# Shaping a minibinder against a bacterial acetyltransferase

The target is a bacterial acetyltransferase, or possibly one domain of it. Its binding site combines helices, strand residues and loops, with aromatic and aliphatic side chains lying among polar and acidic ones.

Target sequence: MSDEMVVENPNRTEQLISELASVWEASVKATHMFLNERDIIALRSFVETGIKEVDNLIVAYENQKPIGFMGIAQGKIEMLFLEPACIGKGIGKNLVTKAIHEHEVSYVDVNEQNPHAVDFYKRFGFVVYERTEFDEQGNSFPILKMKLR

Starting binder, 94 residues: QRLRGADVRGRIEPDPERNVFRVSMTVGGAPVDFRMPPEQAGLDSSDLSDAEARRAVLNRIMGFFSDALSVRPVLEEFDEETFTFSLLARFRFR

The two are predicted to dock like this:
């Protein structure tokens, strides 16, 4: 039987940060095939800094092993990563639901080019309230700013 | 608070021999170098020399920062003559 648990704001030991960075690594290897191992290693410490410094950290465990995490700041979901093998098990839903109800999350920003993420957040009642572009020279990288109704 | 983001400077160069774009950049001083096949930027293989193709690669790189690093990329400069760029990869938390 599996033991699933969500822990908010655990002690961010070097071991935990490393384990969460490994969840991140597995996720980006699965979704960004142009990255090589050396590039992932080079970016890992940047990601570890983000995990270390985000205001609220929520970690999902399965059998005492971290399998996903969410970073929250000022009512906004800033990061959400899951082990690829654990996608489709409702772990992301559990993390978002806890963020909404226990951390008063109302906002998330999503890359418009990531329709899976957009559809995922819409299921919780987030709606797009603003769309931004990176510059006005015609070079568009649209971000959808989403808010709970 | 001190690590609210990283400066990114880079260059996008076509490599017709290998049918890829070579992307070399520094992210907060750390070198990141990869080869992006055109299809990873939504291109067919015949578009490598096109300036618009390099813009598509830049957009894919910015998408990587947004989706994989959970940062908000802010494009500061893109030099179409040298195909160099600079951006600020700011953590989205405040």
């Amino acid at each position: 039987m599996s033991d699933e648990m969500v822990v908010e704001n655990p002690n961010r030991t070097e071991q935990l940060i490393s384990e969460l960075a490994s969840v991140w690594e597995a996720s980006v290897k699965a979704t960004h095939m142009f990255l090589n191992e050396r590039d992932i290693i080079a970016l890992r410490s940047f990601v570890e800094t983000g995990i270390k410094e985000v205001d609220n950290l929520i970690v999902a465990y399965e059998n005492q092993k971290p399998i996903g995490f969410m970073g929250i700041a000022q009512g906004k979901i800033e990061m959400l990563f899951l082990e690829p093998a654990c996608i489709g098990k409702g772990i992301g839903k559990n993390l978002v639901t806890k963020a909404i109800h226990e951390h008063e999350v109302s906002y998330v920003d999503v890359n418009e080019q990531n329709p899976h993420a957009v559809d995922f957040y819409k299921r919780f009642g987030f709606v797009v309230y603003e769309r931004t572009e990176f510059d006005e020279q015609g070079n568009s990288f649209p971000i959808l700013k989403m808010k709970l109704r | 608070q001190r690590l609210r983001g990283a400066d990114v400077r880079g260059r996008i160069e076509p490599d017709p021999e290998r049918n890829v774009f070579r992307v070399s950049m520094t992210v907060g001083g750390a070198p990141v170098d990869f080869r992006m096949p055109p299809e990873q930027a939504g291109l067919d293989s015949s578009d490598l020399s096109d300036a618009e193709a390099r813009r598509a690669v830049l957009n894919r790189i910015m998408g990587f920062f947004s989706d994989a690093l959970s940062v908000r990329p802010v494009l500061e400069e893109f030099d179409e003559e040298t195909f160099t760029f600079s951006l600020l990869a700011r953590f989205r938390f405040r």

All structures and binding effects described here come from computation and would have to be confirmed by experiment. Each step makes one or two substitutions in the parent, the best design at that point, and is compared with it.

## Around target Phe34 and Leu43

Step 1, p.Met36Phe + p.Arg55Asn, leaves predicted binding unchanged. Binder position 36, on the third strand, rests against target Phe34 as either methionine or phenylalanine, although binder Gln40 loses its contact with that ring. On the binder helix, Arg55 gives up a hydrogen bond to target Asn139, and the shorter asparagine finds no lasting partner. That bond appears dispensable. The starting design remains the parent.

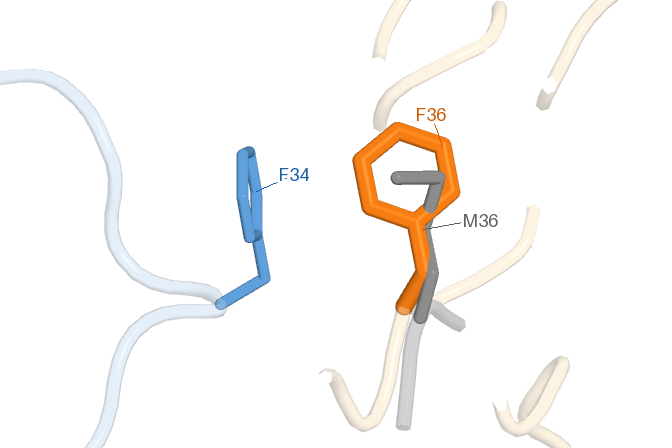
The p.Met36Phe substitution beside target Phe34, with the old side chain in gray, the new one in orange and the target in blue. Dashes in these pictures mark polar contacts in a single prediction; a bond that most other predictions lack is treated as absent in the text.

Step 2, p.Phe64Tyr, is predicted to weaken binding and is dropped. From the binder helix, Phe64 nestles among target His32, Phe34, Leu35 and Leu43. Tyrosine loses the Phe34 contact, and new salt bridges elsewhere, from binder Arg4 to target Glu53 and binder Arg94 to target Asp55, do not compensate. The added hydroxyl is probably hard to accommodate in such nonpolar surroundings.

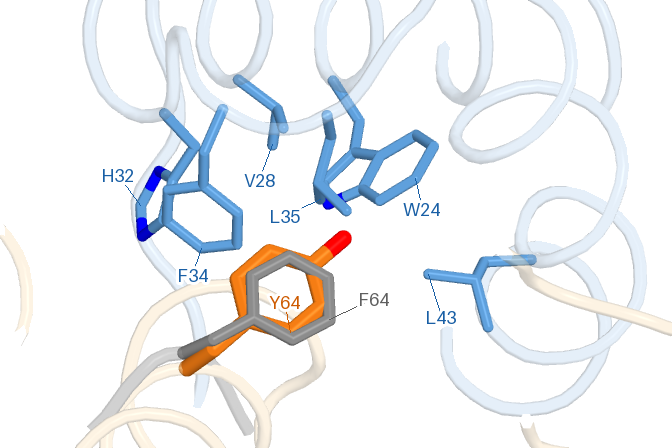
The p.Phe64Tyr substitution among target Trp24, Val28, His32, Phe34, Leu35 and Leu43.

With p.Val32Leu in step 3, predicted binding is improved. This third-strand residue lies against target Asp39 and Leu43 both before and after. Leucine reaches one carbon farther and may fill the same space more snugly, though a salt bridge also appears between binder Arg4 and target Glu53. The Leu32 design becomes the parent.

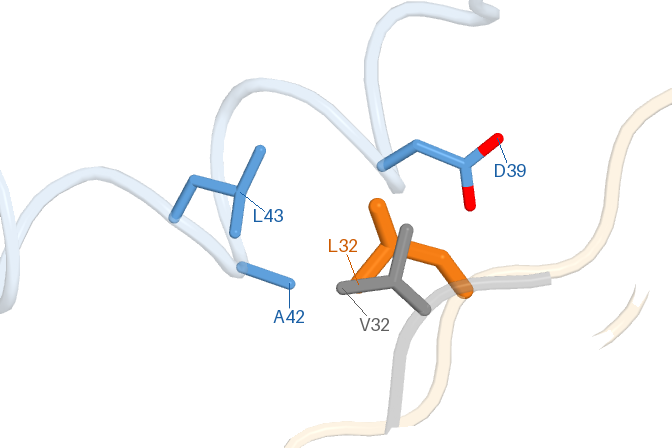
The p.Val32Leu substitution with target Asp39, Ala42 and Leu43.

## The binder helix and neighboring strands

Step 4, p.Gly63Phe + p.Glu76Arg, is predicted to strengthen binding. Binder Gly63 only grazes target Asn111 and Phe141, whereas phenylalanine extends from the helix across target His32, Asn111, Gln113 and Asn114. On the fourth strand, binder Glu76 has no regular partner, and arginine just brushes target Gln137. Binder Asp67 also gains packing and a hydrogen bond with target His32, and binder Arg94 bonds to the backbone of target Glu53. Replacing a helical glycine could both fill a gap and steady the helix, but neither substitution is tested alone. Both are carried forward.

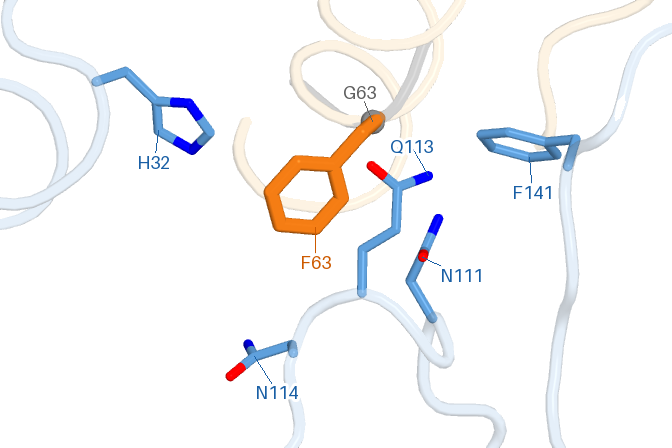
The p.Gly63Phe substitution with target His32, Asn111, Gln113, Asn114 and Phe141.

In step 5, p.Leu32Asp + p.Met36Phe ranks far worse and is discarded. Binder Phe36 keeps methionine's contact with target Phe34. Binder Asp32 trades leucine's packing for a salt bridge to target Arg38, while placing its negative charge close to target Asp39. Next door, binder Asp33 loses its backbone hydrogen bonds to target Asn36 and Asp39, and binder Arg60 leaves target Phe34. Since Phe36 is tolerated in step 1, charge repulsion and lost packing at position 32 are the likelier explanation.

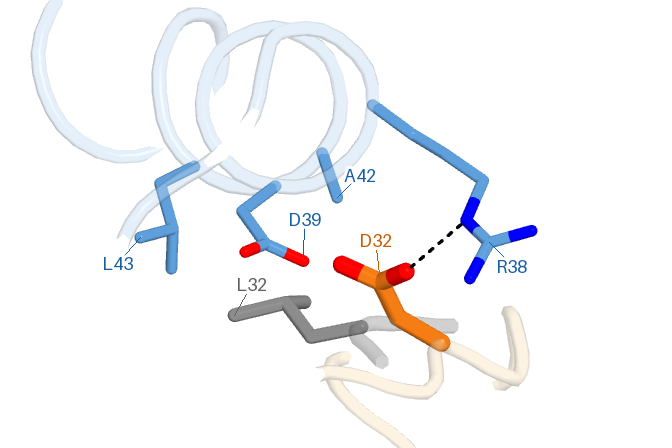
The p.Leu32Asp substitution with target Arg38, Asp39, Ala42 and Leu43.

Predicted binding is unchanged by step 6, p.Gln40Ile + p.Phe63Ile, so the parent stays. Binder loop position 40 still touches target Phe34. Binder Ile63 retains only target Gln113 from the ring's footprint, and binder Arg60 and Asp67 both lose their hydrogen bonds to target His32. Unless Ile40 hides a cost, neither an aromatic ring at 63 nor those particular bonds seem essential.

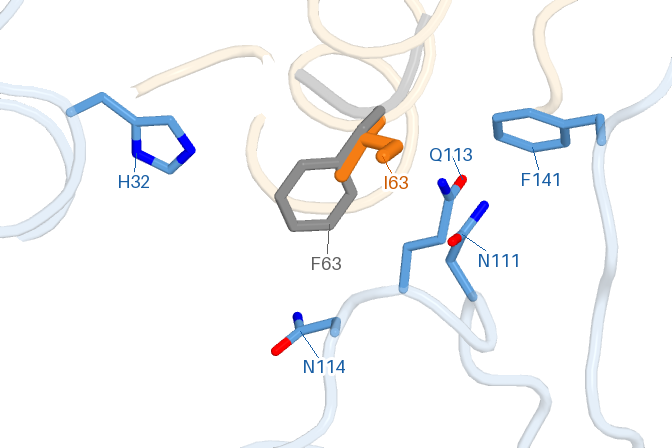
The p.Phe63Ile substitution with target His32, Asn111, Gln113, Asn114 and Phe141.

Step 7, p.Val74Thr, ranks level with the parent and is not retained. Neither side chain at this fourth-strand position makes sustained contact with the target, so exchanging a methyl for a hydroxyl presumably goes unnoticed at the interface.

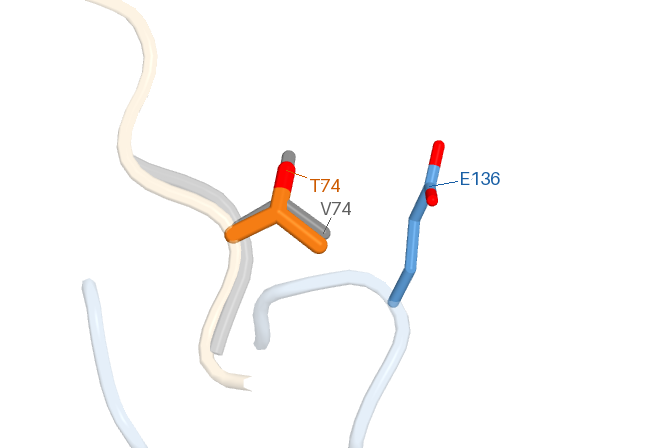
The p.Val74Thr substitution shown with target Glu136.

Step 8 introduces p.Phe63Trp, with no appreciable change in predicted binding. The indole covers target Asn111, Gln113 and Asn114 but misses His32. Binder position 63 seems to accept bulky hydrophobic side chains of quite different shapes, all of which reach target Gln113. The parent keeps phenylalanine.

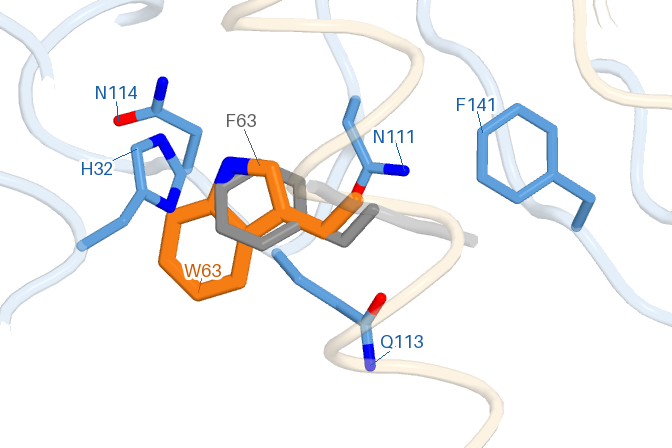
The p.Phe63Trp substitution with target His32, Asn111, Gln113, Asn114 and Phe141.

## The helix near target His32 and Trp24

In step 9, p.Asp67Leu + p.Ser70Ala greatly reduces predicted binding and is rejected. In the parent, binder Asp67 lies against target His32 and hydrogen bonds to both it and target Asn114. A leucine side chain cannot form those bonds and merely skims target Phe81 and Asn114. Binder Phe63 also separates from target His32, and binder Arg94 loses its bond to target Glu53. In the following loop, binder Ala70 preserves serine's contact with target Met79. The contacts therefore point to the loss of a polar anchor at 67, although the pair does not isolate it.

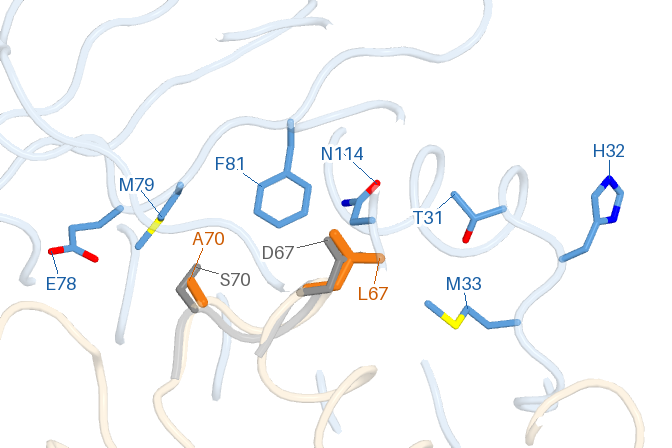
The p.Asp67Leu + p.Ser70Ala substitutions with target residues including His32, Met79, Phe81 and Asn114.

Step 10 applies p.Phe64Tyr to the current parent, and it ranks far worse. This time tyrosine holds target His32 and Phe34 but loses Leu35 and Leu43. Nearby, binder Arg60 lets go of target His32 and Phe34, and binder Phe63 also leaves that histidine. The details differ from step 2, yet both results suggest that the hydroxyl keeps the ring from seating fully. Phe64 stays.

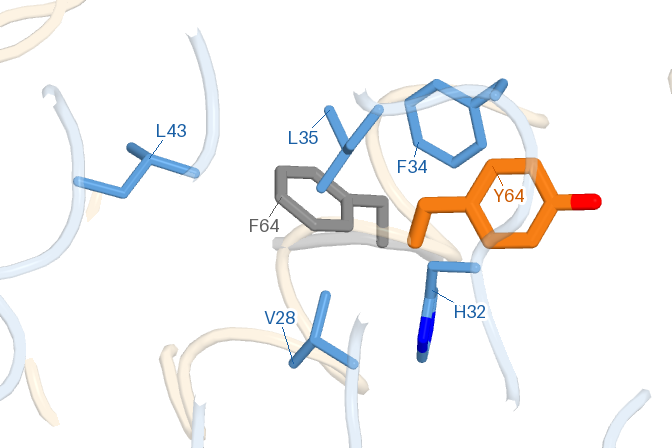
The p.Phe64Tyr substitution with target Val28, His32, Phe34, Leu35 and Leu43.

Step 11, p.Asn59Asp + p.Ala68Pro, is expected to hurt considerably and is set aside. Binder Asn59 makes glancing contact with target Gln113, Asn139 and Ser140, and aspartate does so only with Ser140. Binder Pro68 keeps alanine's backbone hydrogen bond to target Trp24 and adds contact with target His32. However, binder Asp67 disengages from that histidine, and binder Leu69 from target Leu43. Proline lacks an amide hydrogen and may distort the end of the helix, though the new charge at 59 could contribute.

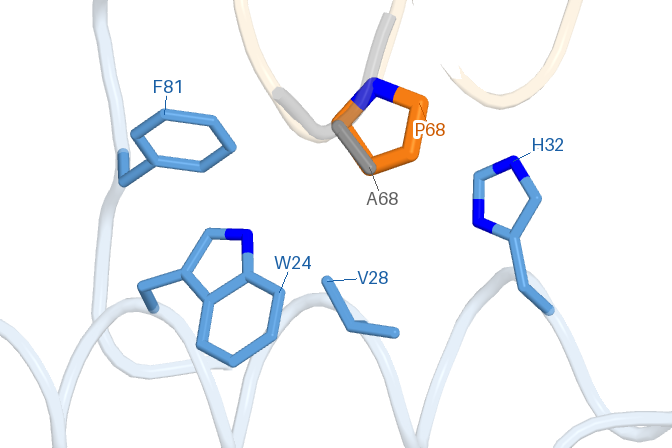
The p.Ala68Pro substitution with target Trp24, Val28, His32 and Phe81.

## The binder tail and loops

With p.Arg55Glu + p.Phe91Asp in step 12, predicted binding is about the same, and the parent is kept. Binder Glu55 loses arginine's bond to target Asn139. In the tail, binder Phe91 covers target Phe46, Thr49 and Gly50, while aspartate has no stable contact. The surroundings rearrange: target Phe46 exchanges binder Ala6 and Leu69 for binder Gln1 and Val27, the latter leaving target Leu43, and binder Arg2 forms a salt bridge with target Glu53. These replacements may offset the missing ring.

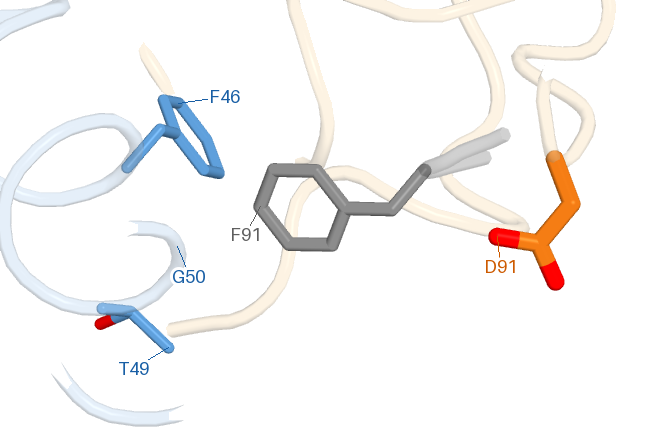
The p.Phe91Asp substitution with target Phe46, Thr49 and Gly50.

Step 13, p.Arg72Val, is predicted to weaken binding and is not kept. Neither residue at this loop position consistently touches the target, so local contacts do not explain the result. The effect may be indirect, since the tail loosens: binder Phe91 leaves target Thr49, and binder Phe93 and Arg94 lose their contacts with target Glu53.

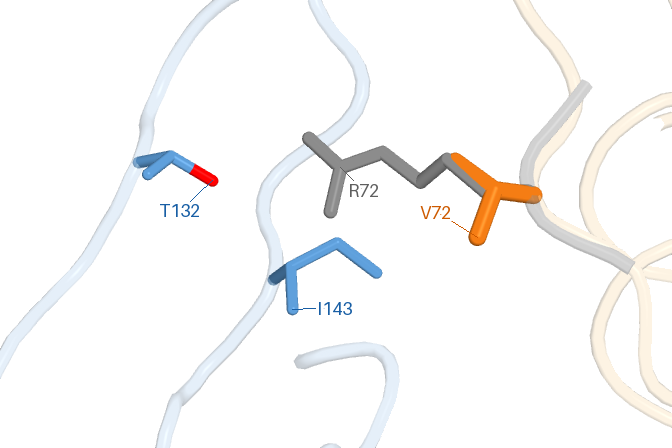
The p.Arg72Val substitution shown with target Thr132 and Ile143.

## The helix face along target Val28, His32 and Phe34

Step 14, p.Gly5Ile + p.Phe64Pro, ranks far worse and is discarded. In the parent, binder Gly5 on the first strand lightly touches target Phe46. The variant cannot be placed reliably on the target, so its contacts are unknown. Proline at 64 removes the ring that meets target His32, Phe34, Leu35 and Leu43 and probably disrupts the helix, but added bulk at position 5 cannot be ruled out as a cause.

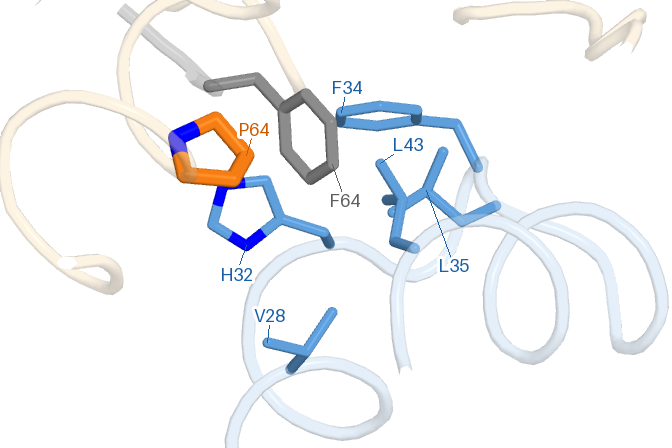
The p.Phe64Pro substitution with target Val28, His32, Phe34, Leu35 and Leu43.

Step 15 makes p.Ala68Leu, and predicted binding is reduced. The backbone bond to target Trp24 survives, and leucine adds contacts with target Val28 and His32. Binder Phe63 shifts from target His32 to Phe141 and binder Phe65 reaches target Leu43, while binder Arg60 loses target His32 and Phe34. As with proline, a larger residue at 68 meets the histidine as its neighbors lose it, which suggests crowding. Alanine is retained.

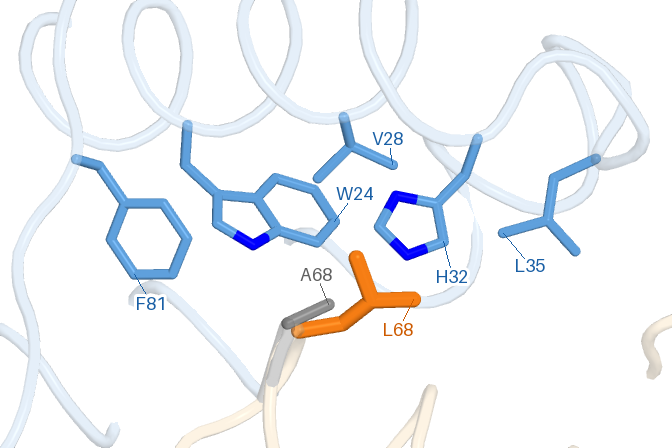
The p.Ala68Leu substitution with target Trp24, Val28, His32, Leu35 and Phe81.

In step 16, p.Asp33Ser + p.Arg60Tyr is expected to hurt, and the parent stands. Binder Tyr60 reproduces arginine's hydrogen bond to target His32 and its contact with target Phe34. Binder Ser33 keeps the backbone bond to target Asp39 but loses the one to Asn36. Although binder Leu32 gains target Ala42, binder Phe63 and Asp67 no longer lie against target His32, and binder Leu69 leaves target Phe46. Either a looser strand or a nudged helix could be responsible.

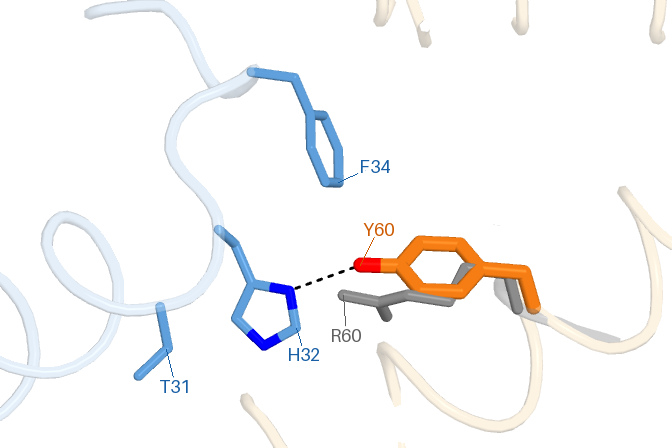
The p.Arg60Tyr substitution with target Thr31, His32 and Phe34.

## Beside target Met79 and Phe141

Step 17, p.Ser70Val, leaves predicted binding unchanged and is not adopted. Like serine and alanine, valine at this loop position touches target Met79, and its extra nonpolar surface brings no evident benefit. Binder Val27 replaces Leu69 against target Phe46, while binder Phe91 loses target Gly50 and binder Arg94 loses its bond to target Glu53.

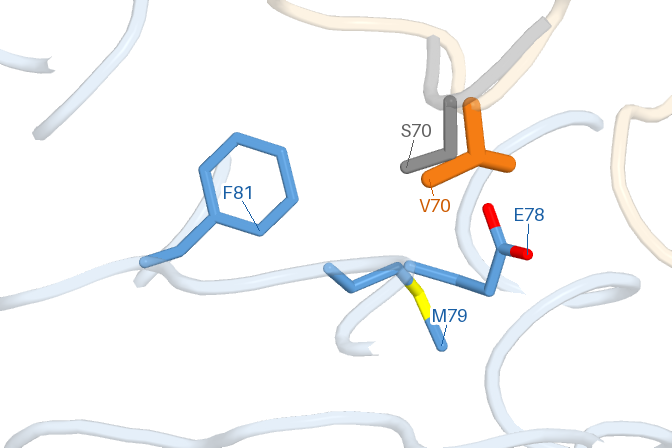
The p.Ser70Val substitution with target Glu78, Met79 and Phe81.

Step 18, p.Met62Phe, ranks alongside the parent without replacing it. Both side chains reach from the binder helix to target Phe141, where a ring seems to serve no better than a flexible thioether. Binder Asp67 loses its hydrogen bond to target Asn114 at no apparent net cost.

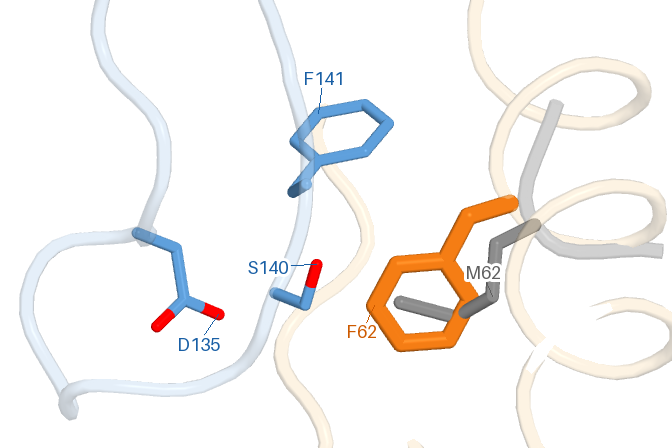
The p.Met62Phe substitution with target Asp135, Ser140 and Phe141.

## The whole interface

The best design is the one from step 4, carrying p.Val32Leu + p.Gly63Phe + p.Glu76Arg. It ranks far better than the start, and its interface is predicted with confidence.

Final sequence: QRLRGADVRGRIEPDPERNVFRVSMTVGGAPLDFRMPPEQAGLDSSDLSDAEARRAVLNRIMFFFSDALSVRPVLREFDEETFTFSLLARFRFR

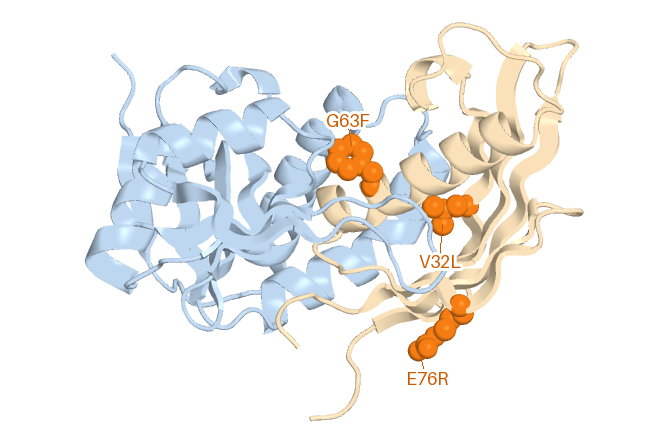
The final complex, with the target in pale blue, the binder in pale orange and the side chains that differ from the start as orange spheres.

The predictions favor an intact binder helix that sets Phe64 against target His32, Phe34, Leu35 and Leu43, with a small Ala68 whose backbone bonds to target Trp24. They also appear to favor a polar Asp67 near target His32 and Asn114, although either of its hydrogen bonds can lapse. A bulky hydrophobic residue at binder position 63 is favored in combination with Arg76, and its exact shape seems to matter little.

On the third strand, the favored arrangement is Leu32 against target Asp39 and Leu43, with the backbone of binder residue 33 bonded to target Asn36 and Asp39. Binder Phe34, Leu69 and Phe93 add modelled hydrophobic packing, and binder Arg4, Arg92 and Arg94 pair with target Glu53, Glu78 and Asp55, respectively, though none of these is tested by substitution. Binder positions 36, 40, 55, 62, 70, 74 and 91 each tolerate a change in at least one design.

The predictions argue against tyrosine at binder position 64, leucine at 68 and valine in place of Arg72. With less certainty, because the evidence comes from paired substitutions, they also argue against proline in the helix, a negative charge beside target Asp39, a hydrophobic replacement for binder Asp67, and Ser33 combined with Tyr60.